Interviewer: What surface does the binder cover?

Designer: It covers a patch of a DUF2093 domain-containing protein from Alphaproteobacteria, made of a proline-rich stretch near the N-terminus, short strands and a loop between them. Every structure and outcome here is a computed view of the interface, with no laboratory measurement behind it.

Interviewer: The target sequence is: MTSVPSPATLHYGDGEFAVLKPGPFVLCAVSGRPIPLEILRYWSVEHQEPYFSPAEALSRMVDQ

The starting antibody Fv is: VH: EVQLQQSGAELVRAGSSVKMSCKASGYTFTDFIMNWVKQRPGQGLEWIGYINPFDGSAKYNEKFKGKTTLTVDKSSSTAYMQLRSLTSEDSAVYFCARMVYEDFATFLDYWGQGTTLTVSS VL: DISMTQGTSSLSARLGDRVTISCRASQDIDGFLNWYQQKPDGTVSLLIYYASNLASGVPSRFSGSGSGTDYSLTISTLEQEDIATYFCQQGLDLPYTFGGGTKLEIK

Backbone model:
Amino acid sequence: MTSVPSPATLHYGDGEFAVLKPGPFVLCAVSGRPIPLEILRYWSVEHQEPYFSPAEALSRMVDQ
Amino acid sequence: EVQLQQSGAELVRAGSSVKMSCKASGYTFTDFIMNWVKQRPGQGLEWIGYINPFDGSAKYNEKFKGKTTLTVDKSSSTAYMQLRSLTSEDSAVYFCARMVYEDFATFLDYWGQGTTLTVSS
Amino acid sequence: DISMTQGTSSLSARLGDRVTISCRASQDIDGFLNWYQQKPDGTVSLLIYYASNLASGVPSRFSGSGSGTDYSLTISTLEQEDIATYFCQQGLDLPYTFGGGTKLEIK
């Protein structure tokens, strides 16, 4: 019954996120790469979006 | 039995707007991101953007930002794409396609039949 | 943007031939490469995802291979229903981009 993975929906806070809709992954807001929740480490509270790596997070900060 | 049924062909004047639809059936609409793809005659495929039907959040190819608005209606399991300020460059077939995740990759497993848009001057 | 090049835009082959269609990315895409088939009536379907995984319902005569920047789609024994245009697509970074397509015809 768990054969169809769907993206999670999260609420991003300072240092933590809360799960609004369960799922195994989210998509990086910059690259579109899937990020399994267990390795998700980078996000923007202001923009409410996740990033695959520090490089994508920095890219978002510069580009706006 | 997954199906994406797109709205019919459109003939519209340059300068106007058009809104086309993609009705999903055979699966839980809010569980899968919906993509939109443009195909012009003699050219390949261009990714327009995608929308998460659960919360309505969208990402756009920069080429289509300002031209395109993606929306959803959860109650009818329908995704919409609006194109504004139409020109002859917008004449194309437009596809909706469902995104799936497997093995750390994403891909478009089911496609609608396409909507042909013809923009006349 | 990552550009995708299919070096052959049109290809003719005979029934039963082994056919290989190539696709090259402008940078390493780490195997995040999908293949789609568009039939003459315009219908598009997924063939291969993540370079080499066969999509559900796709005949086993189709296979994909490659890594880094160079990828290929192979049809081991060409059949009449394989008349179509084949597109590669990189799924590594937004915007997703497609190759220009290879139109396959039977002689």

Numbering is sequential along each chain, and residues without a chain label are the target's. The first candidate combines heavy-chain Y101K in CDR-H3 with light-chain L94M in CDR-L3. How does it fare?

Designer: It is predicted to destabilize the complex severely. In the starting design, our incumbent, the tyrosine lies against P5, F25 and P34, and the leucine against S31 and G32. The candidate has no reliable pose. Lysine plausibly suits those nonpolar rings poorly, but the swaps cannot be separated.

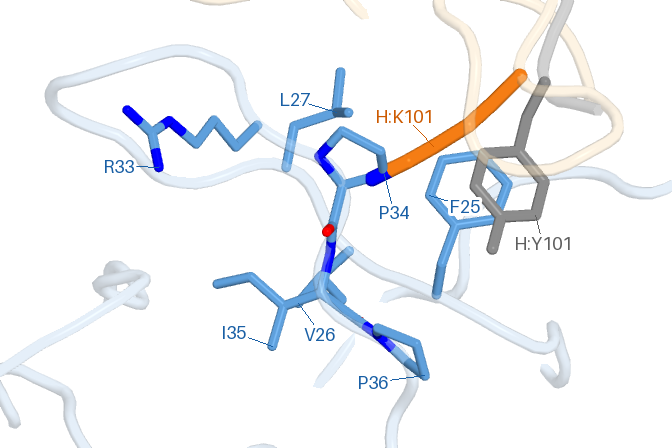
Heavy-chain Y101K laid onto the earlier pose near F25, P34 and P36, with the old side chain gray, the new one orange and target residues blue. In every panel, a dashed line is a polar contact in that particular model; some don't hold up in repeat predictions, and the text doesn't count them.

Interviewer: What about heavy-chain I33V, in CDR-H1?

Designer: It scores level with the incumbent, which stays. Isoleucine rests against P7 and L27, while valine, a carbon shorter, only grazes them. Snug packing here seems dispensable.

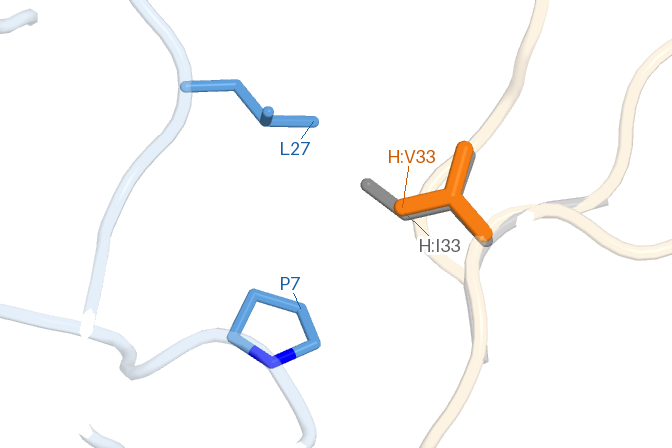
Heavy-chain I33V beside P7 and L27.

Interviewer: And heavy-chain Y101S with light-chain L92V, in CDR-L3?

Designer: The modelled interface deteriorates sharply, and the binder's placement becomes uncertain. Serine is too small to span the surface tyrosine covers, and valine has less reach than the leucine that meets R33. Either loss could contribute.

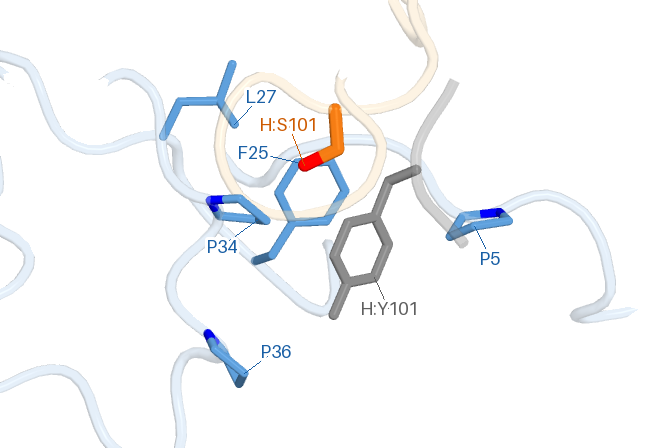
Heavy-chain Y101S laid onto the earlier pose near P5, F25 and P34.

Interviewer: What does heavy-chain D31F do in CDR-H1?

Designer: Predicted stability hardly changes, so the incumbent stands. Aspartate touches S6 and forms a salt bridge with K21, whereas phenylalanine keeps only the S6 contact. That charge pair appears expendable in this setting.

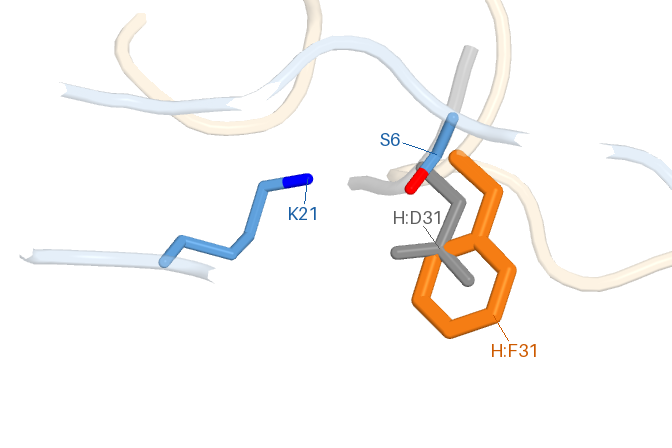
Heavy-chain D31F beside S6 and K21.

Interviewer: Suppose heavy-chain Y101G comes with light-chain D93Y and Y96S, both in CDR-L3?

Designer: That scores far below the incumbent, without a dependable pose. The light-chain swaps remove an acid lying near the like-charged E56 and a ring brushing G32. Glycine strips away the heavy-chain ring and may loosen the loop, perhaps outweighing any relief of repulsion.

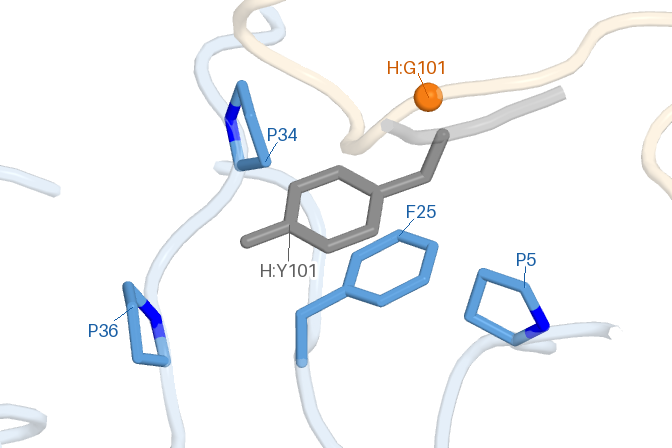
Heavy-chain Y101G laid onto the earlier pose near P5, F25 and P34.

Interviewer: How about heavy-chain V100I, in CDR-H3, with light-chain L94Y?

Designer: The modelled interface holds about steady, and we keep the incumbent. Neither valine nor isoleucine consistently reaches the target. Tyrosine retains leucine's contacts, including a backbone-to-backbone hydrogen bond with S31, and adds V30. Elsewhere, gains such as heavy-chain M99 meeting L27 may offset losses such as heavy-chain I33 leaving it.

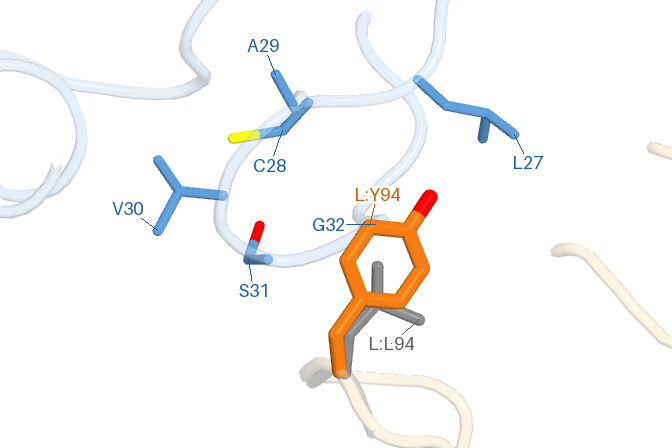
Light-chain L94Y beside V30, S31 and G32.

Interviewer: And light-chain L94S alone?

Designer: It scores on a par with the incumbent and is not adopted. Serine gives up leucine's packing but keeps the backbone bond and adds a hydrogen bond to the S31 backbone. Light-chain Y96 also bonds to the G32 backbone. Polar contacts can apparently stand in for bulk here.

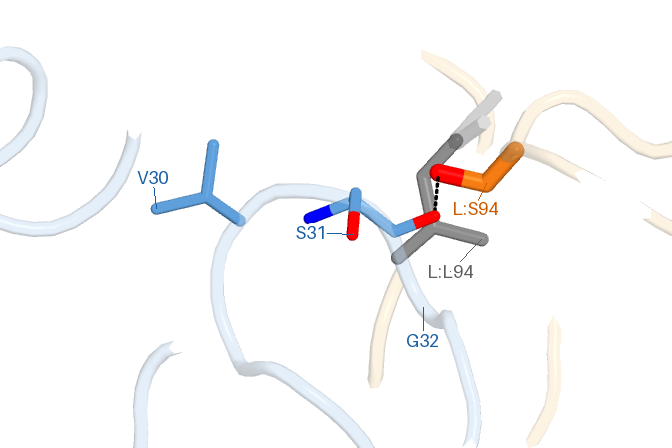
Light-chain L94S beside V30, S31 and G32.

Interviewer: What happens with heavy-chain D31Q and I33W, plus M99Y in CDR-H3?

Designer: They are predicted to destabilize the complex, and no clear pose emerges. Glutamine removes a charge facing K21, while large rings replace the isoleucine and methionine beside L27. Crowding is possible, but unconfirmed.

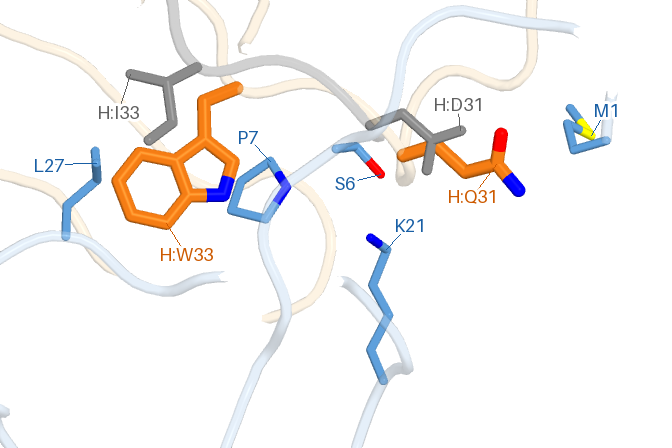
Heavy-chain D31Q and I33W near S6, P7, K21 and L27.

Interviewer: And heavy-chain D31I with light-chain Y96H?

Designer: The pair scores below the incumbent, with its position unresolved. Isoleucine cannot form the K21 salt bridge, and histidine shrinks the ring near G32. Since heavy-chain D31F is tolerated, losing the charge probably isn't the whole explanation.

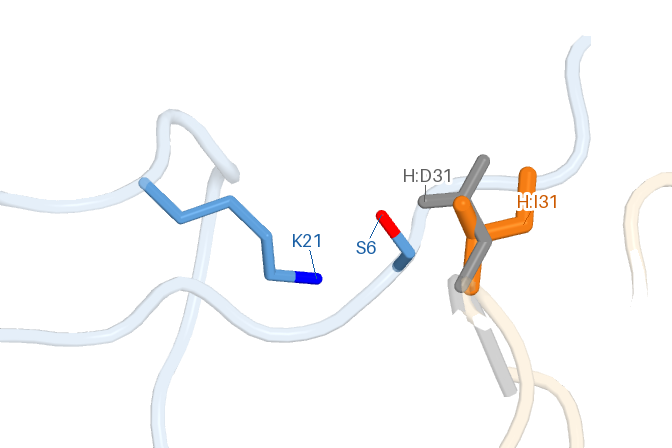
Heavy-chain D31I beside S6 and K21.

Interviewer: What about heavy-chain F54E, in CDR-H2, with light-chain D93E?

Designer: The modelled interface improves, making this the new incumbent. Phenylalanine lies against T9 and K21; glutamate lets go of T9 but forms a salt bridge with K21. The longer light-chain acid reaches S31 and no longer shows the close approach to E56. Better charge placement is a likely reason, though neither swap is isolated.

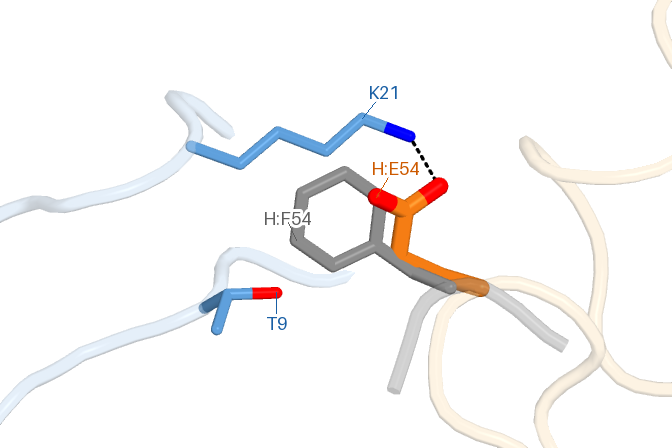
Heavy-chain F54E beside T9 and K21.

Interviewer: How does heavy-chain F104V, in CDR-H3, do with light-chain L94F?

Designer: Together they are predicted to stabilize the complex, and both carry forward. Valine gives up the P36 contact and just skims P34. The light-chain ring extends leucine's coverage to V30 while preserving the S31 backbone bond. Light-chain F32 now meets P34 and light-chain Y96 bonds to the G32 backbone, while heavy-chain I33 loses L27 and heavy-chain T106 loses P34. The benefit may come from this shift toward the light chain.

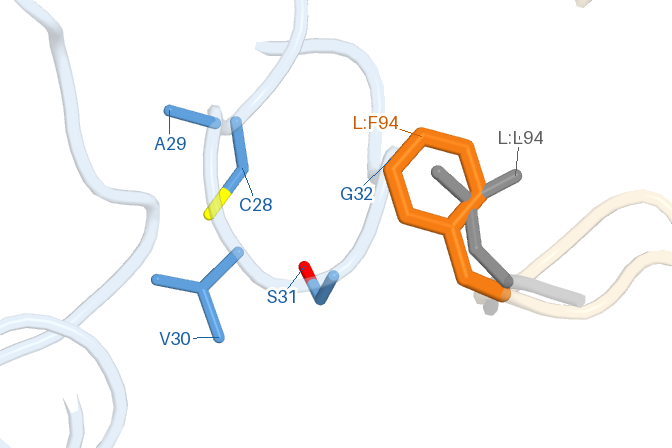
Light-chain L94F beside V30, S31 and G32.

Interviewer: And heavy-chain Y101M with light-chain F94N?

Designer: The modelled interface deteriorates badly, leaving no trustworthy pose. The incumbent's tyrosine covers P24, F25 and P34, and its phenylalanine covers V30 through G32. Flexible methionine and small, polar asparagine probably cannot replace both flat surfaces at once.

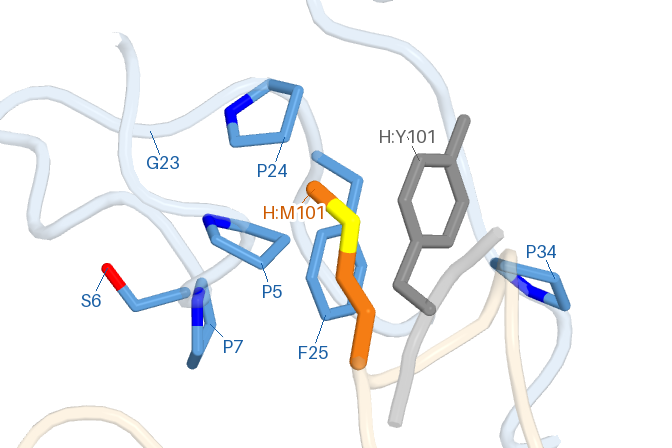
Heavy-chain Y101M laid onto the earlier pose near P24, F25 and P34.

Interviewer: What of heavy-chain D31L with light-chain L92M and F94Y?

Designer: This candidate scores far below the incumbent and cannot be placed reliably. It removes a K21 salt bridge, changes the side chain against R33 and adds a hydroxyl to the ring by S31. Earlier candidates tolerate both losing that acid and having that tyrosine, so the old contacts don't explain so large a drop.

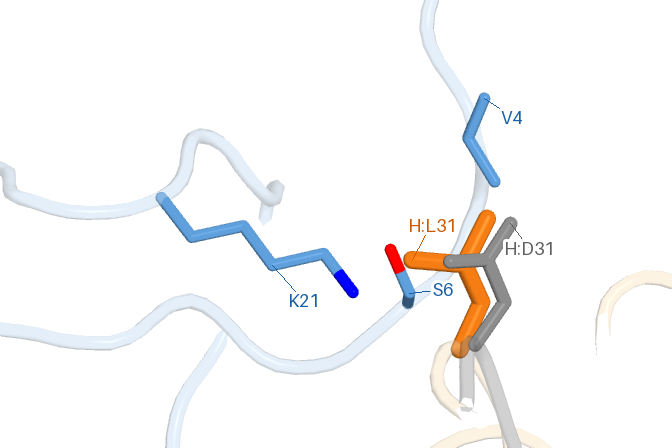
Heavy-chain D31L laid onto the earlier pose near V4, S6 and K21.

Interviewer: What does heavy-chain V100T do alone?

Designer: It scores above the incumbent and replaces it. Valine makes no lasting target contact, and threonine only brushes P5. A similarly shaped but more polar residue may suit the loop better, though the contacts say little.

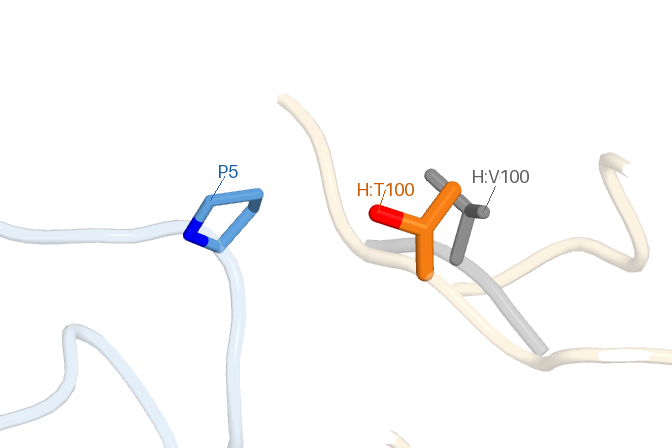
Heavy-chain V100T beside P5.

Interviewer: And heavy-chain S57T in CDR-H2, with light-chain F32H in CDR-L1 and G91Q in CDR-L3?

Designer: The modelled interface improves, and all three join the incumbent. Neither serine nor threonine holds a target contact. Histidine touches P34 more lightly than phenylalanine, and glutamine loses glycine's faint contact with it. Heavy-chain M99 settles against L27, so the benefit may be indirect.

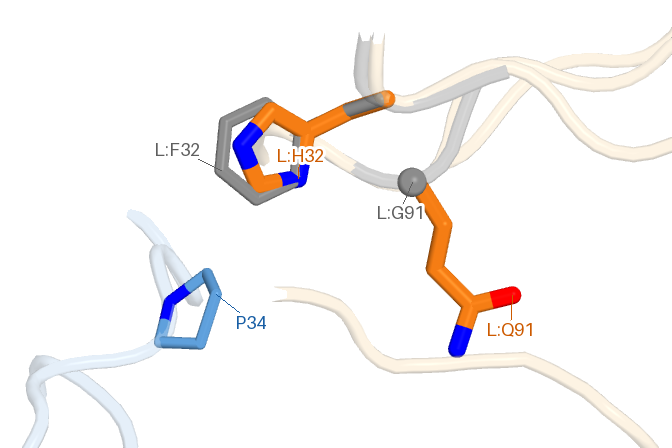
Light-chain F32H and G91Q near P34.

Interviewer: How about heavy-chain I33L with heavy-chain Y101F?

Designer: They are predicted to destabilize the complex greatly. Leucine still meets P7, and phenylalanine still meets P24 and F25. However, heavy-chain K59 loses A29, heavy-chain M99 loses L27, and light-chain F94 loses V30. The altered branching or missing hydroxyl may shift how the binder sits, but we cannot tell which.

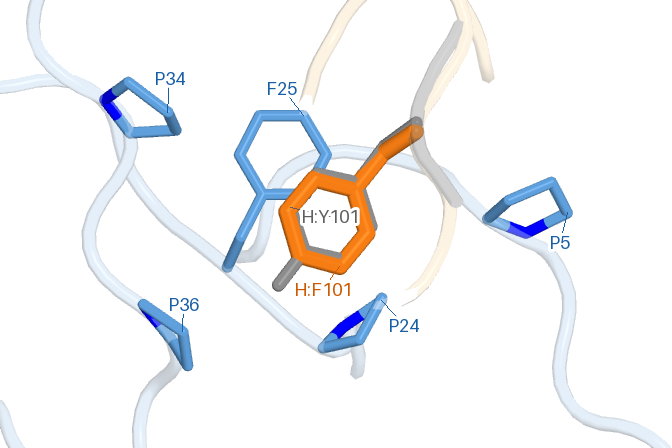
Heavy-chain Y101F near P24, F25 and P34.

Interviewer: And heavy-chain E54Y with light-chain E93D?

Designer: That scores below the incumbent. Tyrosine lies against T9 and K21 but forfeits the salt bridge, and the backbone hydrogen bond from heavy-chain T30 to K21 disappears. The shorter light-chain acid keeps the salt bridge that glutamate now makes with R33, but loses S31. Either loss may matter.

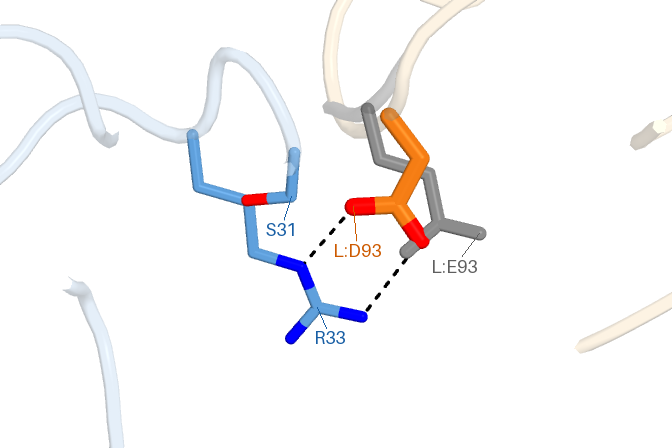
Light-chain E93D beside S31 and R33.

Interviewer: Which design comes out best overall?

Designer: The incumbent carrying heavy-chain F54E, S57T, V100T and F104V, with light-chain F32H, G91Q, D93E and L94F. It scores far above the start, and its interface is predicted with confidence.

Its sequence is: VH: EVQLQQSGAELVRAGSSVKMSCKASGYTFTDFIMNWVKQRPGQGLEWIGYINPEDGTAKYNEKFKGKTTLTVDKSSSTAYMQLRSLTSEDSAVYFCARMTYEDVATFLDYWGQGTTLTVSS VL: DISMTQGTSSLSARLGDRVTISCRASQDIDGHLNWYQQKPDGTVSLLIYYASNLASGVPSRFSGSGSGTDYSLTISTLEQEDIATYFCQQQLEFPYTFGGGTKLEIK

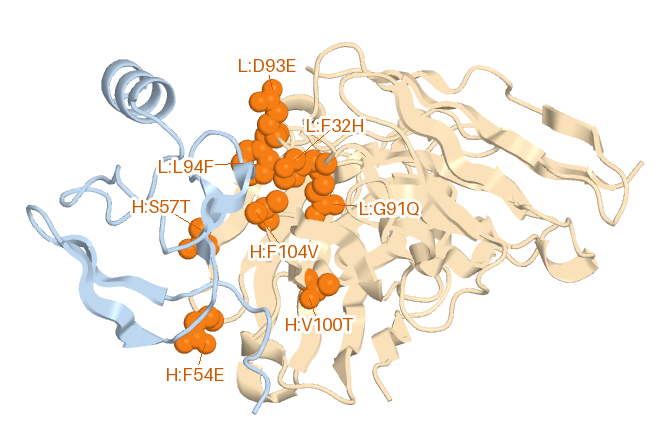
The final complex, with the target pale blue, the binder pale orange and side chains that differ from the start as orange spheres.

Interviewer: So what does this target want from a binder?

Designer: The predictions favor acids facing its basic residues: heavy-chain E54 and D31 at K21, and light-chain E93 at R33. They favor heavy-chain Y101 against P24 and F25, with heavy-chain I33, Y50 and M99 supplying nonpolar surface to P7 and L27. Along V30 through G32, they favor backbone hydrogen bonds from light-chain F94 and Y96, although position 94 tolerates serine. At heavy-chain position 100, threonine is preferred to valine.

The predictions argue against putting large rings at heavy-chain 33 and 99 together, or shortening light-chain E93 while removing the charge at heavy-chain 54. Above all, they favor leaving heavy-chain Y101 alone: it is never swapped by itself, but every candidate replacing it scores far below its incumbent.